Mutating a nanobody against a Clostridium DUF3343 protein

The target is a DUF3343 domain-containing protein from Clostridium, possibly just one domain of it: MDKYYILVFNNTHEAMKAESVCKSEKIKPTMMPTPSYITKSCGISLKVDEIQFKNVKELINNEKFTIKSIYLKDKTSYCEVSI

The starting nanobody, numbered sequentially along its chain, is: EVQLLESGGGLVQAGDSLRLSCAASGRSISDYSMGWFRQAPGKEREFVAAIRRRAGDTYYADSVKGRFTISRDNAKNTVYLQMNSLKPEDTAIYYCAAIRSVLVSALLNPGKYEYWGQGTQVTVSS

Here is the predicted structure of the unmutated complex.
Amino acid sequence: MDKYYILVFNNTHEAMKAESVCKSEKIKPTMMPTPSYITKSCGISLKVDEIQFKNVKELINNEKFTIKSIYLKDKTSYCEVSI
Amino acid sequence: EVQLLESGGGLVQAGDSLRLSCAASGRSISDYSMGWFRQAPGKEREFVAAIRRRAGDTYYADSVKGRFTISRDNAKNTVYLQMNSLKPEDTAIYYCAAIRSVLVSALLNPGKYEYWGQGTQVTVSS
């Protein structure tokens, strides 16, 4: 699968909280370095595959954790995603 | 569907305080993140302050941090901007805006907001 979502945070506390909430909901995000094209953000991001993103979106919309922005990685392209 | 009406602007002296109000109608603001933006003549509209939908955390532009406070009263369906220690550089039309997103990047971006008020003029003389 070539598509995945990148969850971007303002700080490490937000990233750690998000990982904890996802794990409690049986979602397994992967920690990754924040891509260099995303500025003014925490250096740690979470990768979530396309299949799991539907569940993550619900957690975000219910304000279970704070998040700065979301990007969709599709092969060589990136775009910020609205939810 | 959401209609926003700002009030409380005016002409004040440097160092004075003003409180802006944004009365909403049509829908409850409890389902929206709310923001204040401003635009001075010849400049782009800029972010001032935002308050997140239900969590209620607040965000401020560096230029106003420590001087301005955003707050909301869901029972009155109203958002406020308390502006203290006003400077001539704060002179602008101030706009209230509403957005459904909870993403912090969206709250800071005027291009993401769905509903806007007509604005209220704040003029700070030296």

Every structure and binding outcome here is a computed prediction, with no experiment behind it.

1. The binder's Ser105, in CDR3, lies against the target's Lys68, hydrogen-bonding to that residue's backbone and to nearby Glu80. What does Ser105 to Leu do to the predicted strength of the complex? It weakens it greatly, and no reliable bound pose emerges. Leucine has no hydroxyl, so the likely cost is the hydrogen bonding that serine's side chain supplies.

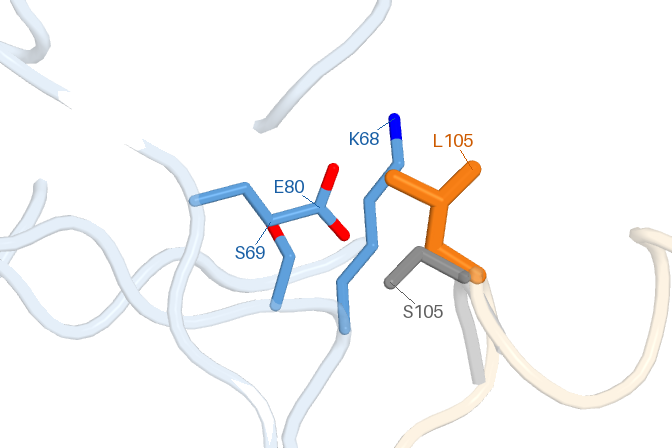
Ser105 to Leu near the target's Lys68, Ser69 and Glu80, with the old side chain gray, the new one orange and target residues blue. In every panel, a dashed line is a polar contact in that particular model; only those that persist from model to model count as bonds in the text.

2. In CDR2, the binder's Arg52 hydrogen-bonds to and rests on the target's Thr66, which binder Tyr59 only grazes. In CDR3, Leu103 sits against the target's Ile70 and Ile83. Is predicted binding tighter or looser after Arg52 to Leu, Tyr59 to Phe and Leu103 to Phe? Much looser. The variant cannot be placed on the target with confidence. Lost polar groups or a bulky new ring could be responsible, but the mutations cannot be separated.

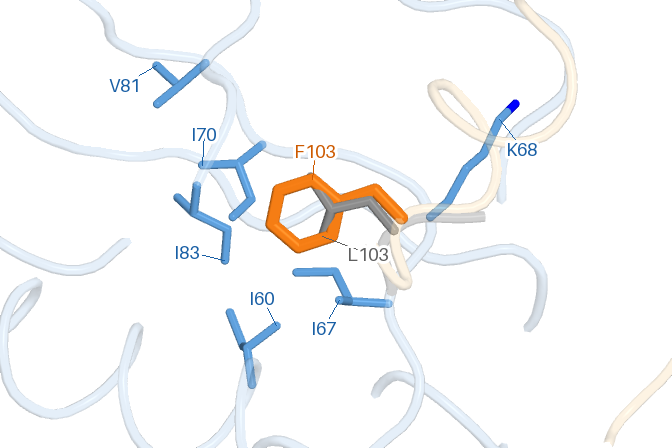
Leu103 to Phe, overlaid on the earlier design's pose, near the target's Ile60, Ile67, Ile70 and Ile83.

3. If Arg52 to Glu alone went into the binder, replacing the side chain that bonds to the target's Thr66, would the modelled complex be more or less stable? Far less stable, with no trustworthy pose. A plausible reason is that the new negative charge lands near the target's Glu63 and is repelled.

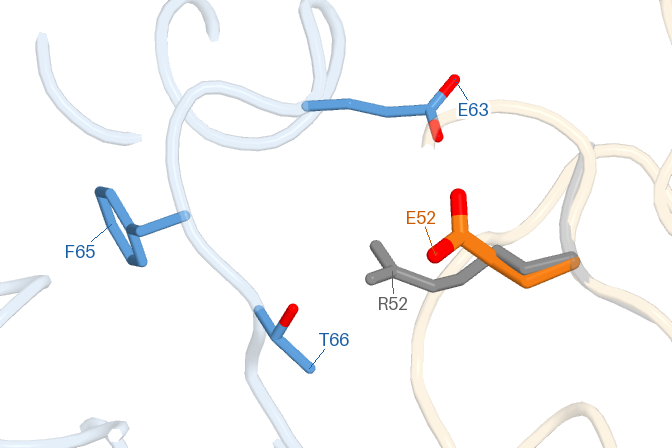
Arg52 to Glu, overlaid on the earlier design's pose, near the target's Glu63, Phe65 and Thr66.

4. The binder's Arg53 forms a salt bridge with the target's Glu63 and a hydrogen bond to the backbone of Asn61. Binder Val102 leans on the target's Ile60 and Glu63, while binder Val104 pairs backbone to backbone with Ile67 and Lys68. What do Arg53 to Asn, Val102 to Leu and Val104 to Tyr do to the predicted strength of the complex? They weaken it sharply, leaving its arrangement uncertain. Asparagine may be too short, or the larger CDR3 side chains may crowd the surface.

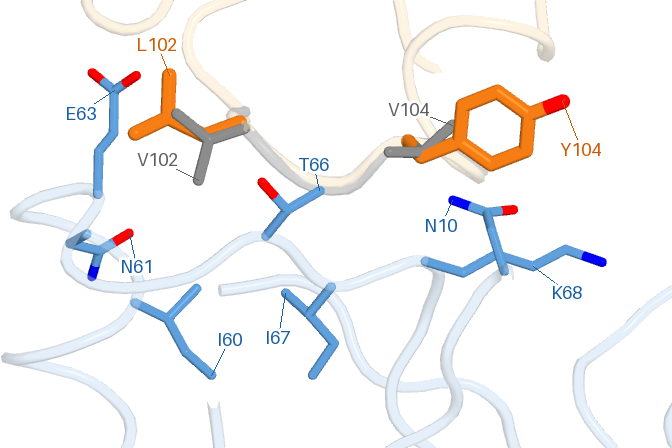
Val104 to Tyr and Val102 to Leu, overlaid on the earlier design's pose, near the target's Asn10, Ile60, Glu63, Ile67 and Lys68.

5. The binder's Asp57, in CDR2, has no consistent contact with the target. Should we expect tighter or looser binding after Asp57 to Tyr? Tighter, in the prediction, and this variant becomes the best design so far. The tyrosine only brushes the target's Thr66, but its neighbors shift. Binder Arg54 gains hydrogen bonds to the target's Asn62 and the Asn61 backbone, and binder Ala55 settles against Glu63, which loses its salt bridge to Arg53 and its packing with Arg54. The benefit may be indirect, from a resettled loop or one less negative charge near the target's Glu63.

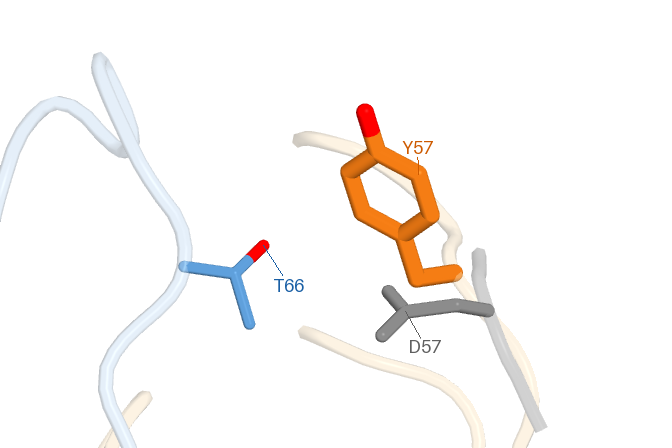
Asp57 to Tyr beside the target's Thr66.

6. With Tyr57 in place, the binder's Arg52 forms a salt bridge with the target's Glu63 as well as bonding to Thr66. Binder Leu103 still meets the target's Ile70 and Ile83, and binder Val104 lies along Ile67 and Lys68. If Arg52 to Ser, Leu103 to Met and Val104 to Thr went in, would the modelled complex be more or less stable? More stable, and all three mutations join the best design so far. Ser52 hydrogen-bonds to the target's Glu63, flexible Met103 spreads across Ile67, Ser69 and Ile70, and Thr104 keeps the backbone pairing while adding a hydrogen bond to Asn10. Binder Tyr57 now rests on the target's Thr66, and binder Ser105 on Ser69, though Arg54 lets go of the Asn61 backbone. No single mutation can take the credit here, but position 52 evidently can do without a positive charge.

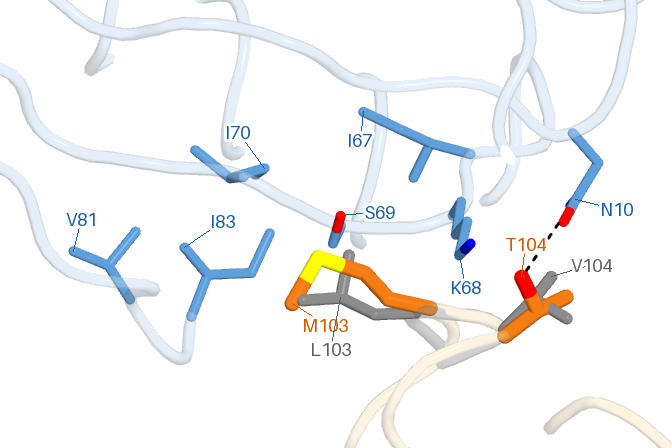
Leu103 to Met and Val104 to Thr near the target's Asn10, Ile67, Lys68, Ser69 and Ile70.

7. The binder's Arg54 and Ala55 both hydrogen-bond through their backbones to the target's Glu63, and Ala55 also nestles against it. What do Arg54 to Lys and Ala55 to Arg do to the predicted strength of the complex? They strengthen it, and the pair is carried into the best design so far. The backbone bonds survive, and Lys54 hydrogen-bonds to the target's Asn62 while lying against Asn62 and Glu63. Arg55 also lies against Glu63. Extra positive charge around that glutamate may help, even though Arg55 comes close to the target's like-charged Lys64.

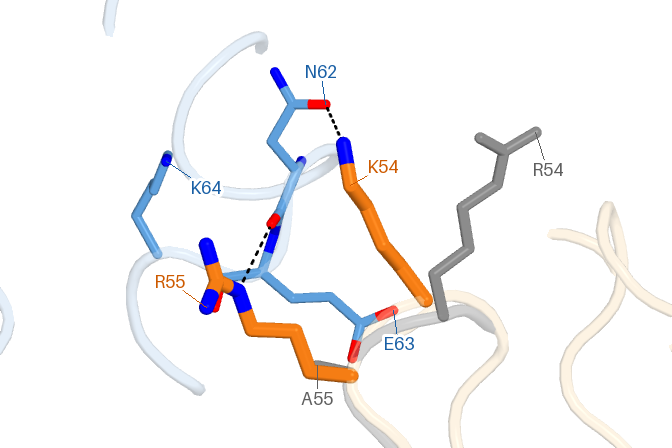
Arg54 to Lys and Ala55 to Arg near the target's Asn62, Glu63 and Lys64.

8. The binder's Thr104 bonds to the target's Asn10 and pairs with the backbone of Ile67 and Lys68. Is predicted binding tighter or looser after Thr104 to Val, which restores the starting residue? Much looser. Valine keeps the backbone pairing and touches the target's Lys68, but the Asn10 bond disappears and binder Ser105 slips off Ser69. Since valine and threonine have nearly the same shape, the hydroxyl probably makes the difference.

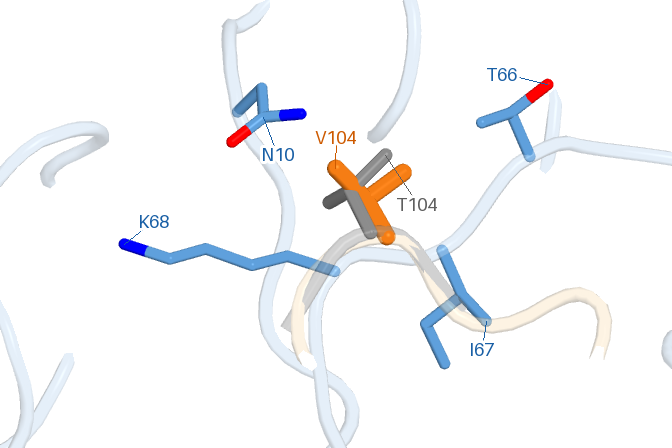
Thr104 to Val near the target's Asn10, Thr66, Ile67 and Lys68.

9. The binder's Tyr57 rests on the target's Thr66, binder Val102 on Ile60 and Glu63, and binder Met103 on Ile67, Ser69, Ile70 and Ile83. If Tyr57 to Leu, Val102 to Ile and Met103 to Phe went in, would the modelled complex be more or less stable? Far less stable. Ile102 keeps valine's partners and Phe103 adds the target's Lys68, but Leu57 only skims Glu63 and Thr66. The binder also loses the bond from Arg53 to the Asn61 backbone, the backbone bond from Thr104 to Lys68, and the contact of Ser105 with Ser69. Extra bulk in CDR3 may push the backbones apart, though the loss of Tyr57 could matter as much.

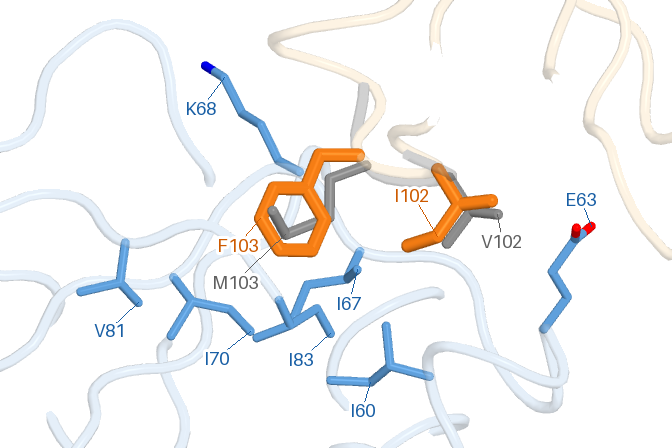
Met103 to Phe and Val102 to Ile near the target's Ile60, Glu63, Ile67, Lys68, Ile70 and Ile83.

10. The binder's Lys54 engages the target's Asn62 and Glu63, while binder Tyr57 sits on Thr66 and Tyr59 just reaches it. What do Lys54 to Asp, Tyr57 to Trp and Tyr59 to Ser do to the predicted strength of the complex? They weaken it severely, and no convincing pose is found. An aspartate beside the target's Glu63 is a natural suspect, but either tyrosine mutation could contribute.

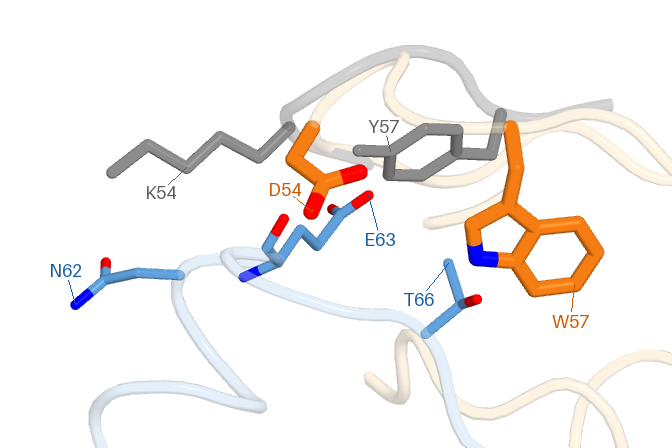
Lys54 to Asp and Tyr57 to Trp, overlaid on the earlier design's pose, near the target's Asn62, Glu63 and Thr66.

11. The binder's Lys54 hydrogen-bonds to the target's Asn62, and binder Tyr57 covers Thr66. Is predicted binding tighter or looser after Lys54 to Arg and Tyr57 to Asn? Looser, by a wide margin. Arg54 bonds to the backbone of the target's Asn61 instead of to Asn62, and binder Arg53 loses its own bond to that backbone. Asn57 makes only glancing contact with Glu63 and Thr66, and binder Ser105 leaves Ser69. Keeping the charge is apparently not enough when the hydrogen bonds shift and the ring is gone.

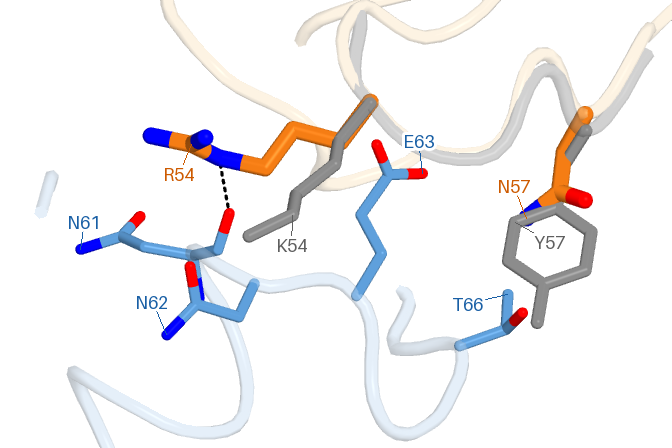
Lys54 to Arg and Tyr57 to Asn near the target's Asn61, Asn62, Glu63 and Thr66.

12. The binder's Arg53 now hydrogen-bonds to the side chain and backbone of the target's Asn61, and through its own backbone to Glu63, which binder Gly56 hardly reaches. If Arg53 to Asn and Gly56 to Arg went in, would the modelled complex be more or less stable? Much less stable. Arg56 bonds to and lies against the target's Glu63, and binder Tyr59 gains a bond to Thr66. But Asn53 keeps only the backbone bond to Glu63, binder Lys54 loses its bond to Asn62, and binder Arg55 gives up Glu63. The new arginine seems to displace existing contacts more than add to them.

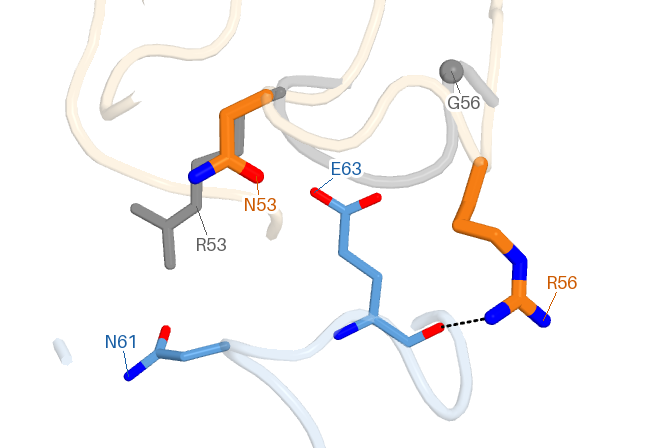
Arg53 to Asn and Gly56 to Arg near the target's Asn61 and Glu63.

13. The binder's Tyr59 sits at the fringe of the target's Thr66, and binder Lys54 bonds to Asn62. What do Lys54 to Arg and Tyr59 to His do to the predicted strength of the complex? They weaken it greatly. Arg54 stays against the target's Asn62 and Glu63 but lacks the Asn62 hydrogen bond, and His59 finds no lasting partner. Binder Thr104 draws closer to the target's Asn10, Ile67 and Lys68, while Tyr57 leaves Thr66 and Ser105 leaves Ser69. The missing Asn62 bond echoes variant 11 and suggests that lysine fits this loop better, though neither variant tests it alone.

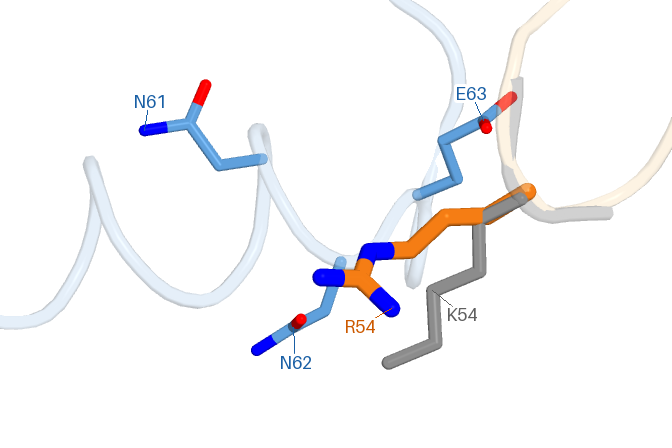
Lys54 to Arg near the target's Asn61, Asn62 and Glu63.

14. The binder's Thr104 hydrogen-bonds to the target's Asn10, and binder Ser105 to Glu80 and the Lys68 backbone. Is predicted binding tighter or looser after Thr104 to Ile and Ser105 to Leu? Far looser. The backbone pairing holds, the new side chains lie along the target's Ile67, Lys68 and Ser69, and binder Met103 picks up Ser82. Yet the hydroxyl bonds are all gone. In line with variants 1 and 8, hydrophobic contact seems a poor substitute for them.

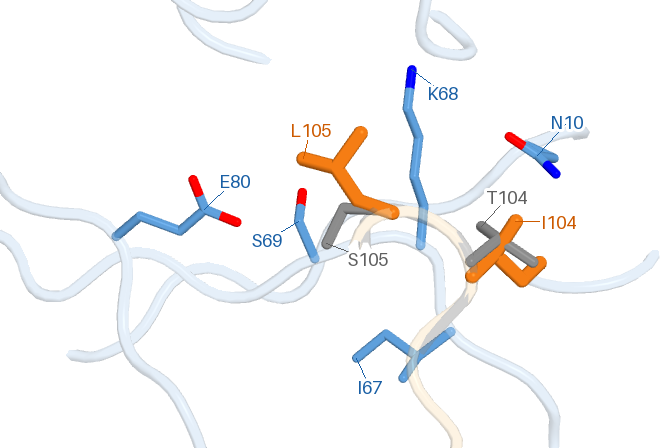
Ser105 to Leu and Thr104 to Ile near the target's Asn10, Ile67, Lys68, Ser69 and Glu80.

15. If Arg53 to His went into the binder, replacing the side chain that bonds to the target's Asn61, would the modelled complex be more or less stable? Less stable. His53 retains the backbone bond to the target's Glu63 but makes none to Asn61. Like asparagine in variant 12, histidine probably lacks arginine's reach.

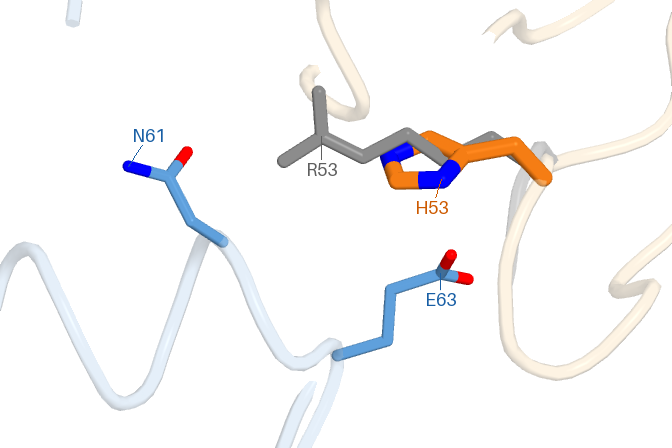
Arg53 to His near the target's Asn61 and Glu63.

16. The binder's Lys54 bonds to the target's Asn62, and both it and binder Arg55 hold Glu63, with Arg55 also near Lys64. What do Lys54 to Leu and Arg55 to Ser do to the predicted strength of the complex? They weaken it sharply, and no dependable pose remains. Any relief from repulsion by the target's Lys64 is presumably outweighed by losing the Asn62 bond and the positive charge around Glu63.

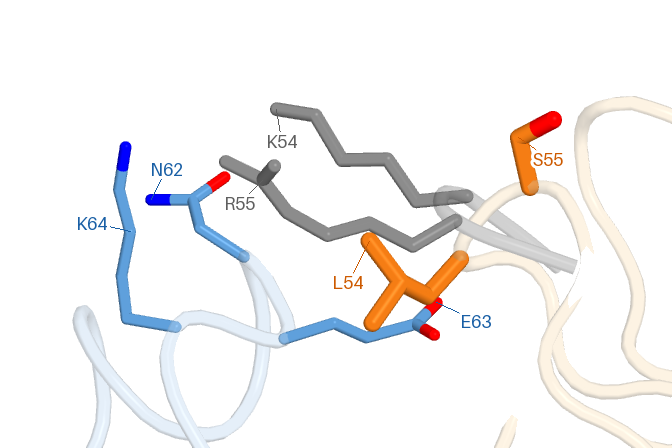
Lys54 to Leu and Arg55 to Ser, overlaid on the earlier design's pose, near the target's Asn62, Glu63 and Lys64.

The best design overall is variant 7, which carries Arg52 to Ser, Arg54 to Lys, Ala55 to Arg, Asp57 to Tyr, Leu103 to Met and Val104 to Thr. It is predicted to bind far better than the starting nanobody, with a confidently modelled interface: EVQLLESGGGLVQAGDSLRLSCAASGRSISDYSMGWFRQAPGKEREFVAAISRKRGYTYYADSVKGRFTISRDNAKNTVYLQMNSLKPEDTAIYYCAAIRSVMTSALLNPGKYEYWGQGTQVTVSS

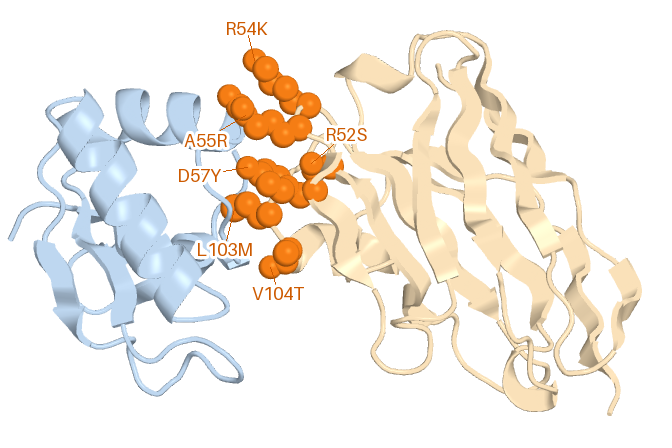
The whole final complex, with the target pale blue, the binder pale orange and the side chains that differ from the start shown as orange spheres.

The predictions favor a binder that holds this target in two places. CDR2 grips the end of a helix and the following loop, from the target's Asn61 to Thr66. Here the favored binder has a long arginine at 53 to reach Asn61, lysine at 54 for Asn62, and tyrosine at 57 over Thr66. Ser52 and Arg55 complete the hold on the target's Glu63, although their separate contributions are untested.

CDR3 pairs its backbone with the target's Ile67 and Lys68, at the start of a strand. The clearest preference is for small hydroxyl side chains on the binder: Thr104 for the target's Asn10, and Ser105 for Glu80 and the Lys68 backbone. Beside them, compact Val102 covers the target's Ile60, and flexible Met103 covers Ile67, Ile70 and Ile83.

The predictions argue against acidic residues near the target's Glu63, shorter side chains at binder position 53, and purely hydrophobic ones at 104 or 105. Larger residues at binder positions 56, 102 and 103, and replacements for Tyr57 or Tyr59, also fare poorly, but only in combinations, so those cautions are less certain.